# Editing a nanobody against cold-shock protein

The target was cold-shock protein: MATGTVKWFNATKGFGFIQPDAGGADVFVHISAVERAGLRSLADGQKVSYEVEQDRRTGKSSAGNLQAI

The starting nanobody, numbered sequentially along its chain like the target: QVQLVETGGGLVQAGGSLRLSCAASGRSISRYLMAWFRQAPGTEREFVALIRKGGSTNYADSVKGRFVISRDNDKNMAYLQMNSLKSEDTAIYYCGAADYDYSGAATQDEVIDYWGQGTQVTVSS

The two are predicted to dock like this:
Amino acid sequence: MATGTVKWFNATKGFGFIQPDAGGADVFVHISAVERAGLRSLADGQKVSYEVEQDRRTGKSSAGNLQAI
Amino acid sequence: QVQLVETGGGLVQAGGSLRLSCAASGRSISRYLMAWFRQAPGTEREFVALIRKGGSTNYADSVKGRFVISRDNDKNMAYLQMNSLKSEDTAIYYCGAADYDYSGAATQDEVIDYWGQGTQVTVSS
């Protein structure tokens, strides 16, 4: 489990990025993960907890198991 | 809006080299992160390489050390130099451009705002 701050989220494009509290590269978040968390959108500067989910076939990674904190 | 056209694909023997070019028109690529993706039959399109506006790069693990992405903003071109090619590199290669110049690896198709039509690369034994 990781925590971070939403850098930006664009609901029209359907994705955004989280800046990790621990530093390092921004983490991609898709609107489907936001909806699975019961949220309609994310706001810039919003604090979240998340898990990095990786597609083993493609190497793609994204935030999942989102919670507002 | 920018238009992207890939060239340089073709048939090459395993162990060989090939250089792909991505010609842009309509807008300067200086405003974009540029990336290459590829798609083999029956698979999802996968990230290959990116180069940010400032010139820093990231690569998929499968191509690191063999491929080199570059950009020439004056000529409005991006390139992918592919060395030590393997049969597993056979795919249609797509050039992409993104408005967002993010600091992490661009492994998701959704980040790319503009796509080329693709160029076929076939690596034979």
């Amino acid at each position: 489990m990781a925590t971070g701050t939403v850098k930006w989220f664009n609901a029209t494009k359907g994705f955004g990025f989280i800046q990790p509290d621990a530093g390092g590269a921004d983490v991609f978040v898709h609107i489907s993960a936001v909806e699975r968390a019961g949220l309609r959108s994310l706001a810039d500067g919003q604090k979240v907890s998340y898990e990095v989910e990786q597609d083993r076939r493609t190497g793609k990674s994204s935030a999942g198991n989102l919670q507002a904190i | 809006q920018v238009q992207l056209v890939e060239t340089g694909g073709g048939l090459v023997q395993a162990g060989g080299s090939l250089r792909l070019s991505c010609a842009a028109s309509g807008r300067s690529i200086s405003r974009y992160l540029m990336a290459w993706f590829r798609q083999a039959p029956g698979t999802e399109r996968e990230f290959v390489a990116l180069i940010r506006k400032g010139g820093s790069t990231n690569y998929a693990d499968s191509v690191k050390g063999r491929f080199v992405i570059s950009r020439d903003n004056d000529k409005n071109m991006a390139y992918l130099q592919m060395n030590s090619l393997k049969s597993e590199d056979t795919a249609i290669y797509y050039c992409g451009a993104a408005d967002y110049d993010y600091s992490g690896a661009a492994t998701q198709d959704e980040v790319i705002d503009y796509w080329g039509q693709g160029t076929q690369v076939t690596v034979s034994s």

Every structure and effect on binding described here came from computation, not from experiment.

## G to K at position 104

The first mutant put a long, positive side chain in place of G104 in the binder's CDR3 loop. The starting design had no reliable docked position, so the glycine had no known partners. This variant was predicted to lose affinity. It could not be placed reliably either, leaving no contacts to explain the loss, and the starting design remained the parent for the next edit.

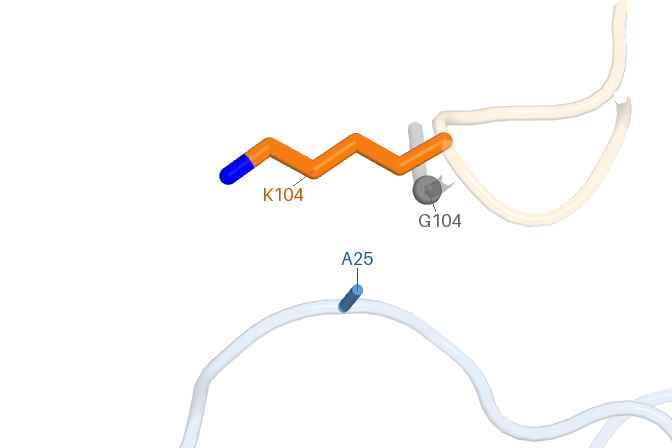
G to K at position 104 near target A25, with the old side chain gray, the new one orange and target residues blue. Only one of the repeated predictions is pictured each time, with dashes for its possible hydrogen bonds; the text goes by what most predictions agree on, which may be fewer bonds.

## Q to H at position 108

Q108, also in CDR3, likewise had no assignable contacts. With histidine installed, the design was predicted to be a superior binder, and it became the parent. The complex now had a credible arrangement, with H108 resting against target F28 and K60 and hydrogen bonding to the backbone of S61. Histidine offers both a flat ring and polar nitrogens, which probably suited a spot where an aromatic side chain lies near an available backbone group.

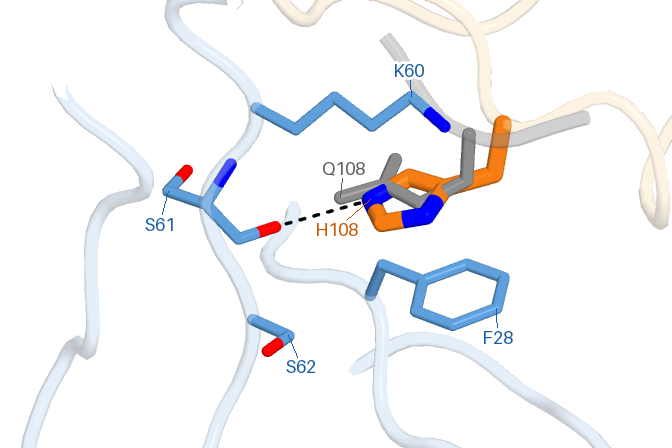
Q to H at position 108, with target F28, K60, S61 and S62.

## D to R at position 113

This edit reversed the charge of CDR3 residue D113, which formed a salt bridge with target K13. Honestly, the mutant looked like a step backward in the model. R113 made no lasting contact with the target. The likely cost was trading a complementary charge for one that lysine repels, and the aspartate stayed.

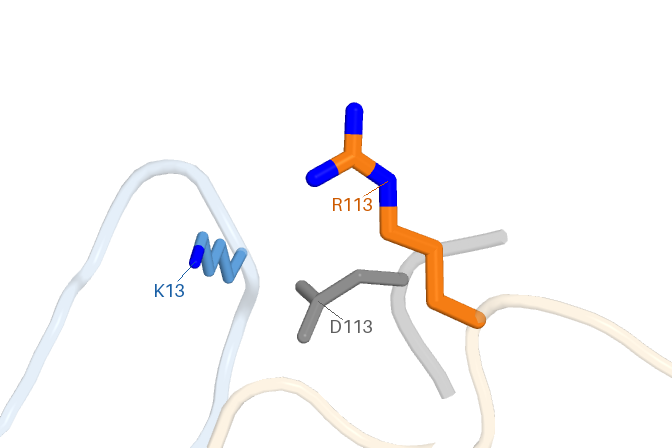
D to R at position 113, with target K13.

## I to V at position 112

I112 in CDR3 had no persistent contact with the target. Where it was shortened to valine, the binder's predicted affinity slipped. V112 made no contact either, but the binder shifted on the target. Its Y100 lost a hydrogen bond to target D26, its S103 gained one to that residue, and its framework E44 came close to the like-charged target D55. The isoleucine may have supported the loop's shape, and it was retained.

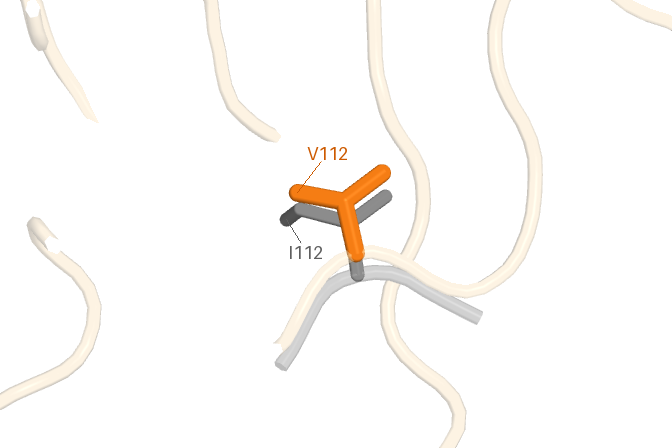
I to V at position 112, with no target residue close enough to draw.

## S to N at position 103

S103 in CDR3 lay against target A25 and hydrogen bonded to the backbone of D26. The computed result for asparagine was essentially unaltered binding. N103 made the same contacts, suggesting that either small polar side chain could do this job. The parent kept its serine.

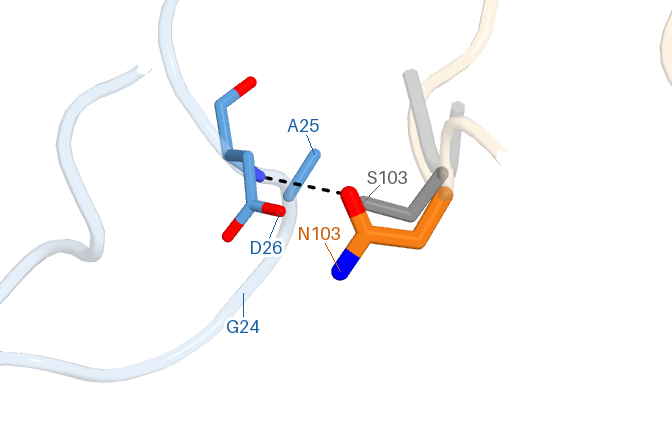
S to N at position 103, with target G24, A25 and D26.

## R to K at position 31

R31 sat in CDR1 and had no regular partner on the target. For the lysine variant, predicted affinity relative to the parent fell. K31 kept the positive charge and also stayed clear of the target, so the contacts did not explain the drop. The parent was unchanged.

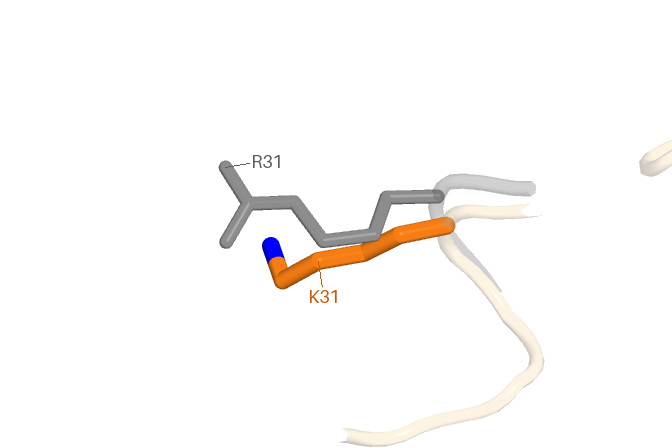
R to K at position 31, with no target residue near enough to show.

## R to K at position 31, S to N at 103 and T to L at 107

This mutant combined the previous two edits with another in CDR3. In the parent, R31 was off the interface, S103 met target A25 and the D26 backbone, and T107 only grazed K60. The variant gained predicted affinity, and all three edits were carried forward.

N103 kept the backbone hydrogen bond and now leaned on D26 as well as A25. K31 still made no contact, and L107 only brushed K60. It was tempting to credit the leucine, since neither other edit had helped alone, but it was never tried by itself and the gain may have needed the combination.

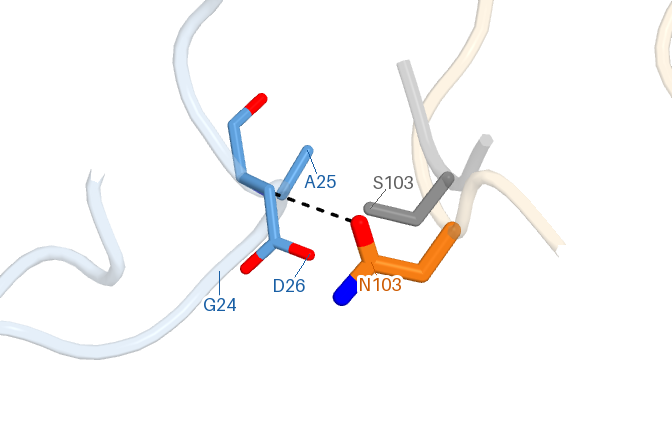
S to N at position 103 in the combined mutant, with target G24, A25 and D26.

## L to W at position 107, H to R at 108 and E to Y at 110

Among these CDR3 residues, L107 skimmed target K60, H108 engaged F28, K60 and the S61 backbone, and E110 lay against F15 and F28. With the larger side chains installed, the design was predicted to be a far inferior binder and was dropped. It no longer docked in a trustworthy way. Crowding, or a positive arginine beside target K60, could have contributed, but no single edit could be blamed.

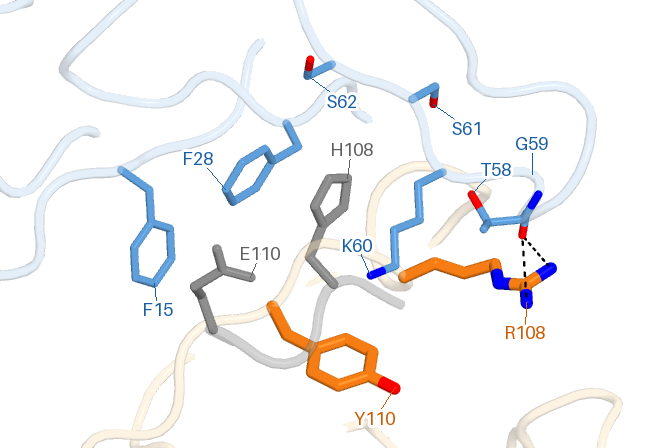
H to R at position 108 and E to Y at 110, with target F15, F28, T58, G59, K60, S61 and S62.

## Y to I at position 102

Y102 in CDR3 rested on target F17. Honestly, the isoleucine mutant looked like a big step backward in predicted affinity, and the tyrosine stayed.

I102 touched both W8 and F17, but the binder moved. Its Y100 left target F17 for K13 and F15 and lost the hydrogen bond to D26. Its N103 came off A25 and gained a backbone-to-backbone hydrogen bond with D26. A branched aliphatic side chain apparently could not seat the loop as the flat ring had, despite the new contacts.

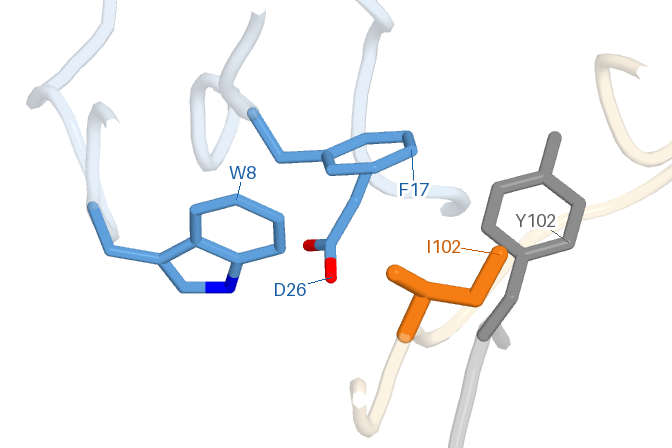
Y to I at position 102, with target W8, F17 and D26.

## H to F at position 108

H108 sat against target F28 and K60 while hydrogen bonding to the S61 backbone. Where phenylalanine replaced it, modelled affinity slipped. F108 touched all three residues, but its ring could not form the hydrogen bond, and binder V111 lost contact with target F28. Aromatic character alone seemed insufficient here, and the parent kept its histidine.

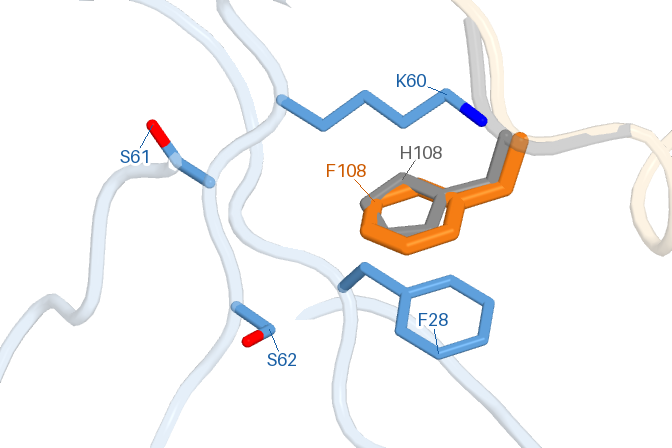
H to F at position 108, with target F28, K60, S61 and S62.

## Y to L at position 102, N to H at 103 and H to D at 108

All three original residues were in the interface: Y102 on target F17, N103 at A25 and D26, and H108 at F28, K60 and S61. The computed result was much weaker binding, so none of the edits was kept. The mutant had no dependable placement on the target. Losing the rings at 102 and 108 was a plausible cause, though their effects could not be separated from the edit at 103.

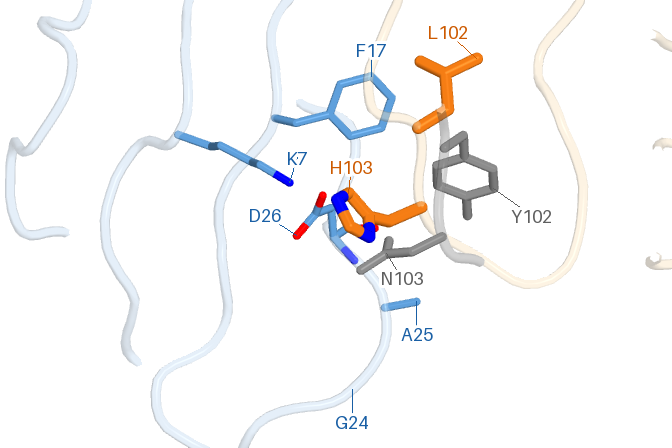
N to H at position 103 and Y to L at 102, laid onto the parent's pose, with target K7, F17, G24, A25 and D26.

## H to M at position 108

This edit put a flexible, nonpolar chain where H108 met target F28, K60 and the S61 backbone. For the methionine variant, predicted affinity relative to the parent fell, and the histidine again stayed.

M108 still lay against F28 and K60 but lacked the hydrogen bond. Binder D109 gained a salt bridge with target K60, while binder V111 lost target F15 and F28. As with phenylalanine, the hydrogen bond and some V111 contact vanished together, suggesting that histidine also helped position the neighboring stretch of loop.

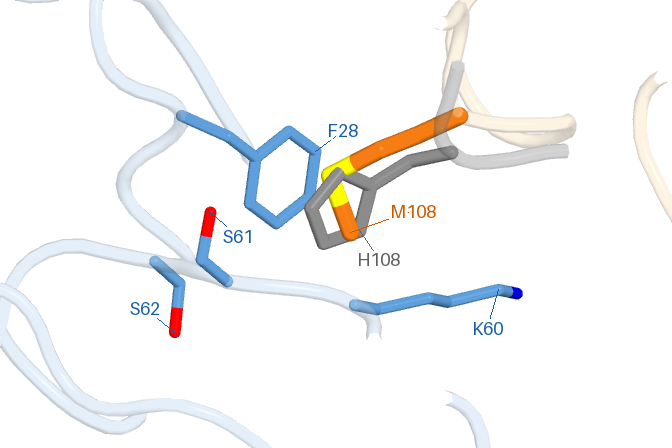
H to M at position 108, with target F28, K60, S61 and S62.

## Y to L at position 100

Y100 in CDR3 lay against target W8 and F17 and hydrogen bonded to D26. The leucine variant was predicted to lose a great deal of affinity and was set aside. L100 still reached both aromatics, but the hydrogen bond was gone, and binder E110 lost contact with target F15. Tyrosine probably suited this spot because it paired a broad ring with a hydroxyl for the nearby aspartate, and leucine supplied neither.

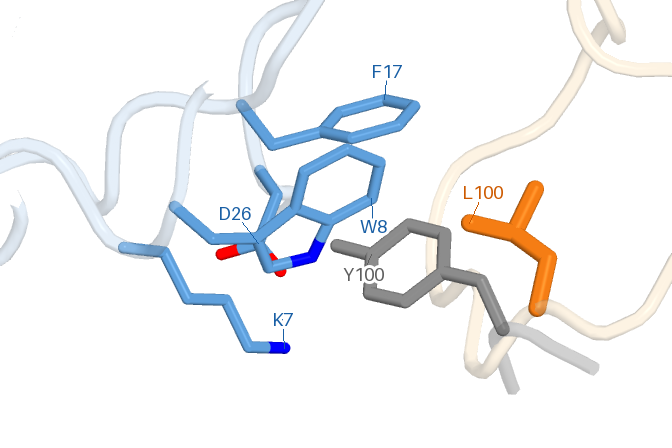
Y to L at position 100, with target K7, W8, F17 and D26.

## A to V at position 106

A106 in CDR3 had no consistent contact with the target. With valine installed, the design was predicted to be a superior binder, and it became the parent. V106 nestled against target G59 and K60. Glycine leaves its backbone exposed and lysine has a long hydrocarbon stem, so a slightly larger nonpolar side chain probably filled the space there better.

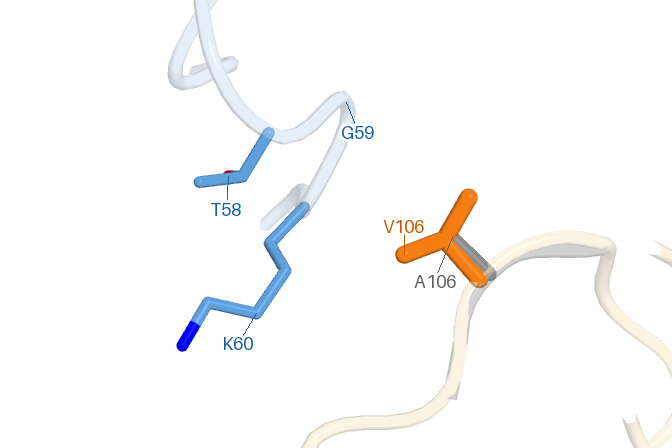
A to V at position 106, with target T58, G59 and K60.

## N to S at position 103, V to A at 106 and L to I at 107

This mutant restored two starting residues and swapped leucine for its isomer. In the parent, N103 met target A25 and D26, V106 met G59 and K60, and L107 grazed K60. Honestly, the prediction looked like a major step backward, and the parent stood.

S103 only brushed A25 and D26, without the backbone hydrogen bond, and I107 remained at the fringe of K60. A106 did reach G59 and K60 this time, so merely touching them was evidently not enough. Serine had made the hydrogen bond in an earlier parent, which suggested that these loop positions depended on one another.

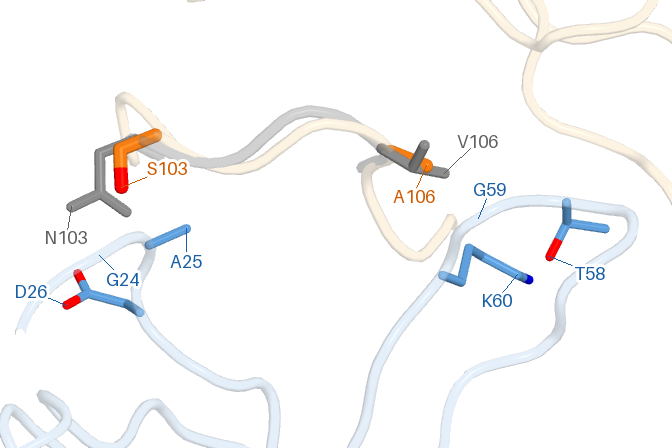
N to S at position 103 and V to A at 106, with target G24, A25, D26, T58, G59 and K60.

## N to W at position 103

N103 lay against target A25 and D26 and hydrogen bonded to the D26 backbone. Where tryptophan took its place, predicted affinity dropped steeply, and the edit was discarded. W103 made only glancing contact with A25 and no such hydrogen bond, while binder E44 approached the like-charged target D55. The bulky ring probably could not tuck in against this target loop as serine and asparagine could.

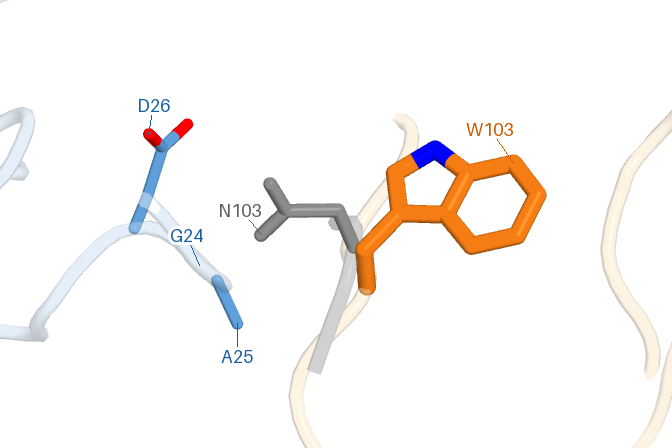
N to W at position 103, with target G24, A25 and D26.

## The resulting design

The best design overall was the parent produced by A to V at position 106: QVQLVETGGGLVQAGGSLRLSCAASGRSISKYLMAWFRQAPGTEREFVALIRKGGSTNYADSVKGRFVISRDNDKNMAYLQMNSLKSEDTAIYYCGAADYDYNGAVLHDEVIDYWGQGTQVTVSS

It differed from the start by K31, N103, V106, L107 and H108. Its predicted binding was far better, and its interface was modelled with confidence.

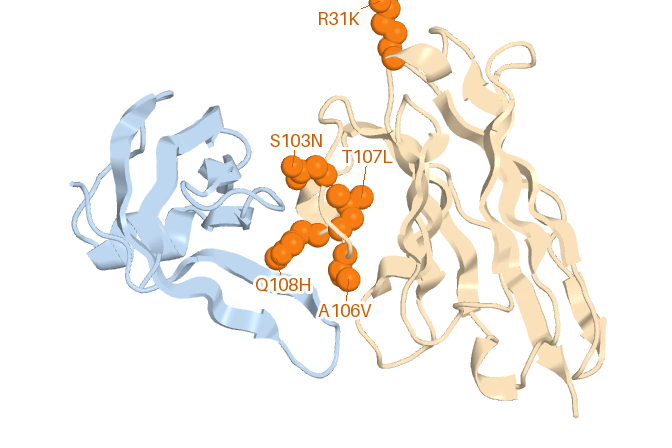
The whole final complex, with the target pale blue, the binder pale orange and the side chains that differ from the start as orange spheres.

## What this target wants from a binder

The predictions favored a CDR3 that covered the target's aromatic face of W8, F15, F17 and F28 and made polar contacts around it. Tyrosine was preferred at binder position 100, against W8 and F17 with a hydrogen bond to D26, and at 102, against F17. Binder E110 and V111 covered F15 and F28, with V111 also reaching F17, though neither was edited alone.

At position 108, the predictions favored histidine, which could lie on target F28 and K60 while bonding to the S61 backbone. They also favored a small polar residue at 103 for the target's D26 backbone, valine at 106 beside G59 and K60, and a negative charge at 113 opposite K13. Binder K31 and L107 were supported only as part of a combination.

The edits to avoid, by these predictions, were aliphatic replacements for the tyrosines, nonpolar replacements for H108, a bulky ring at 103 and a positive charge at 113. Even conservative edits off the interface, such as I to V at position 112, could cost predicted affinity.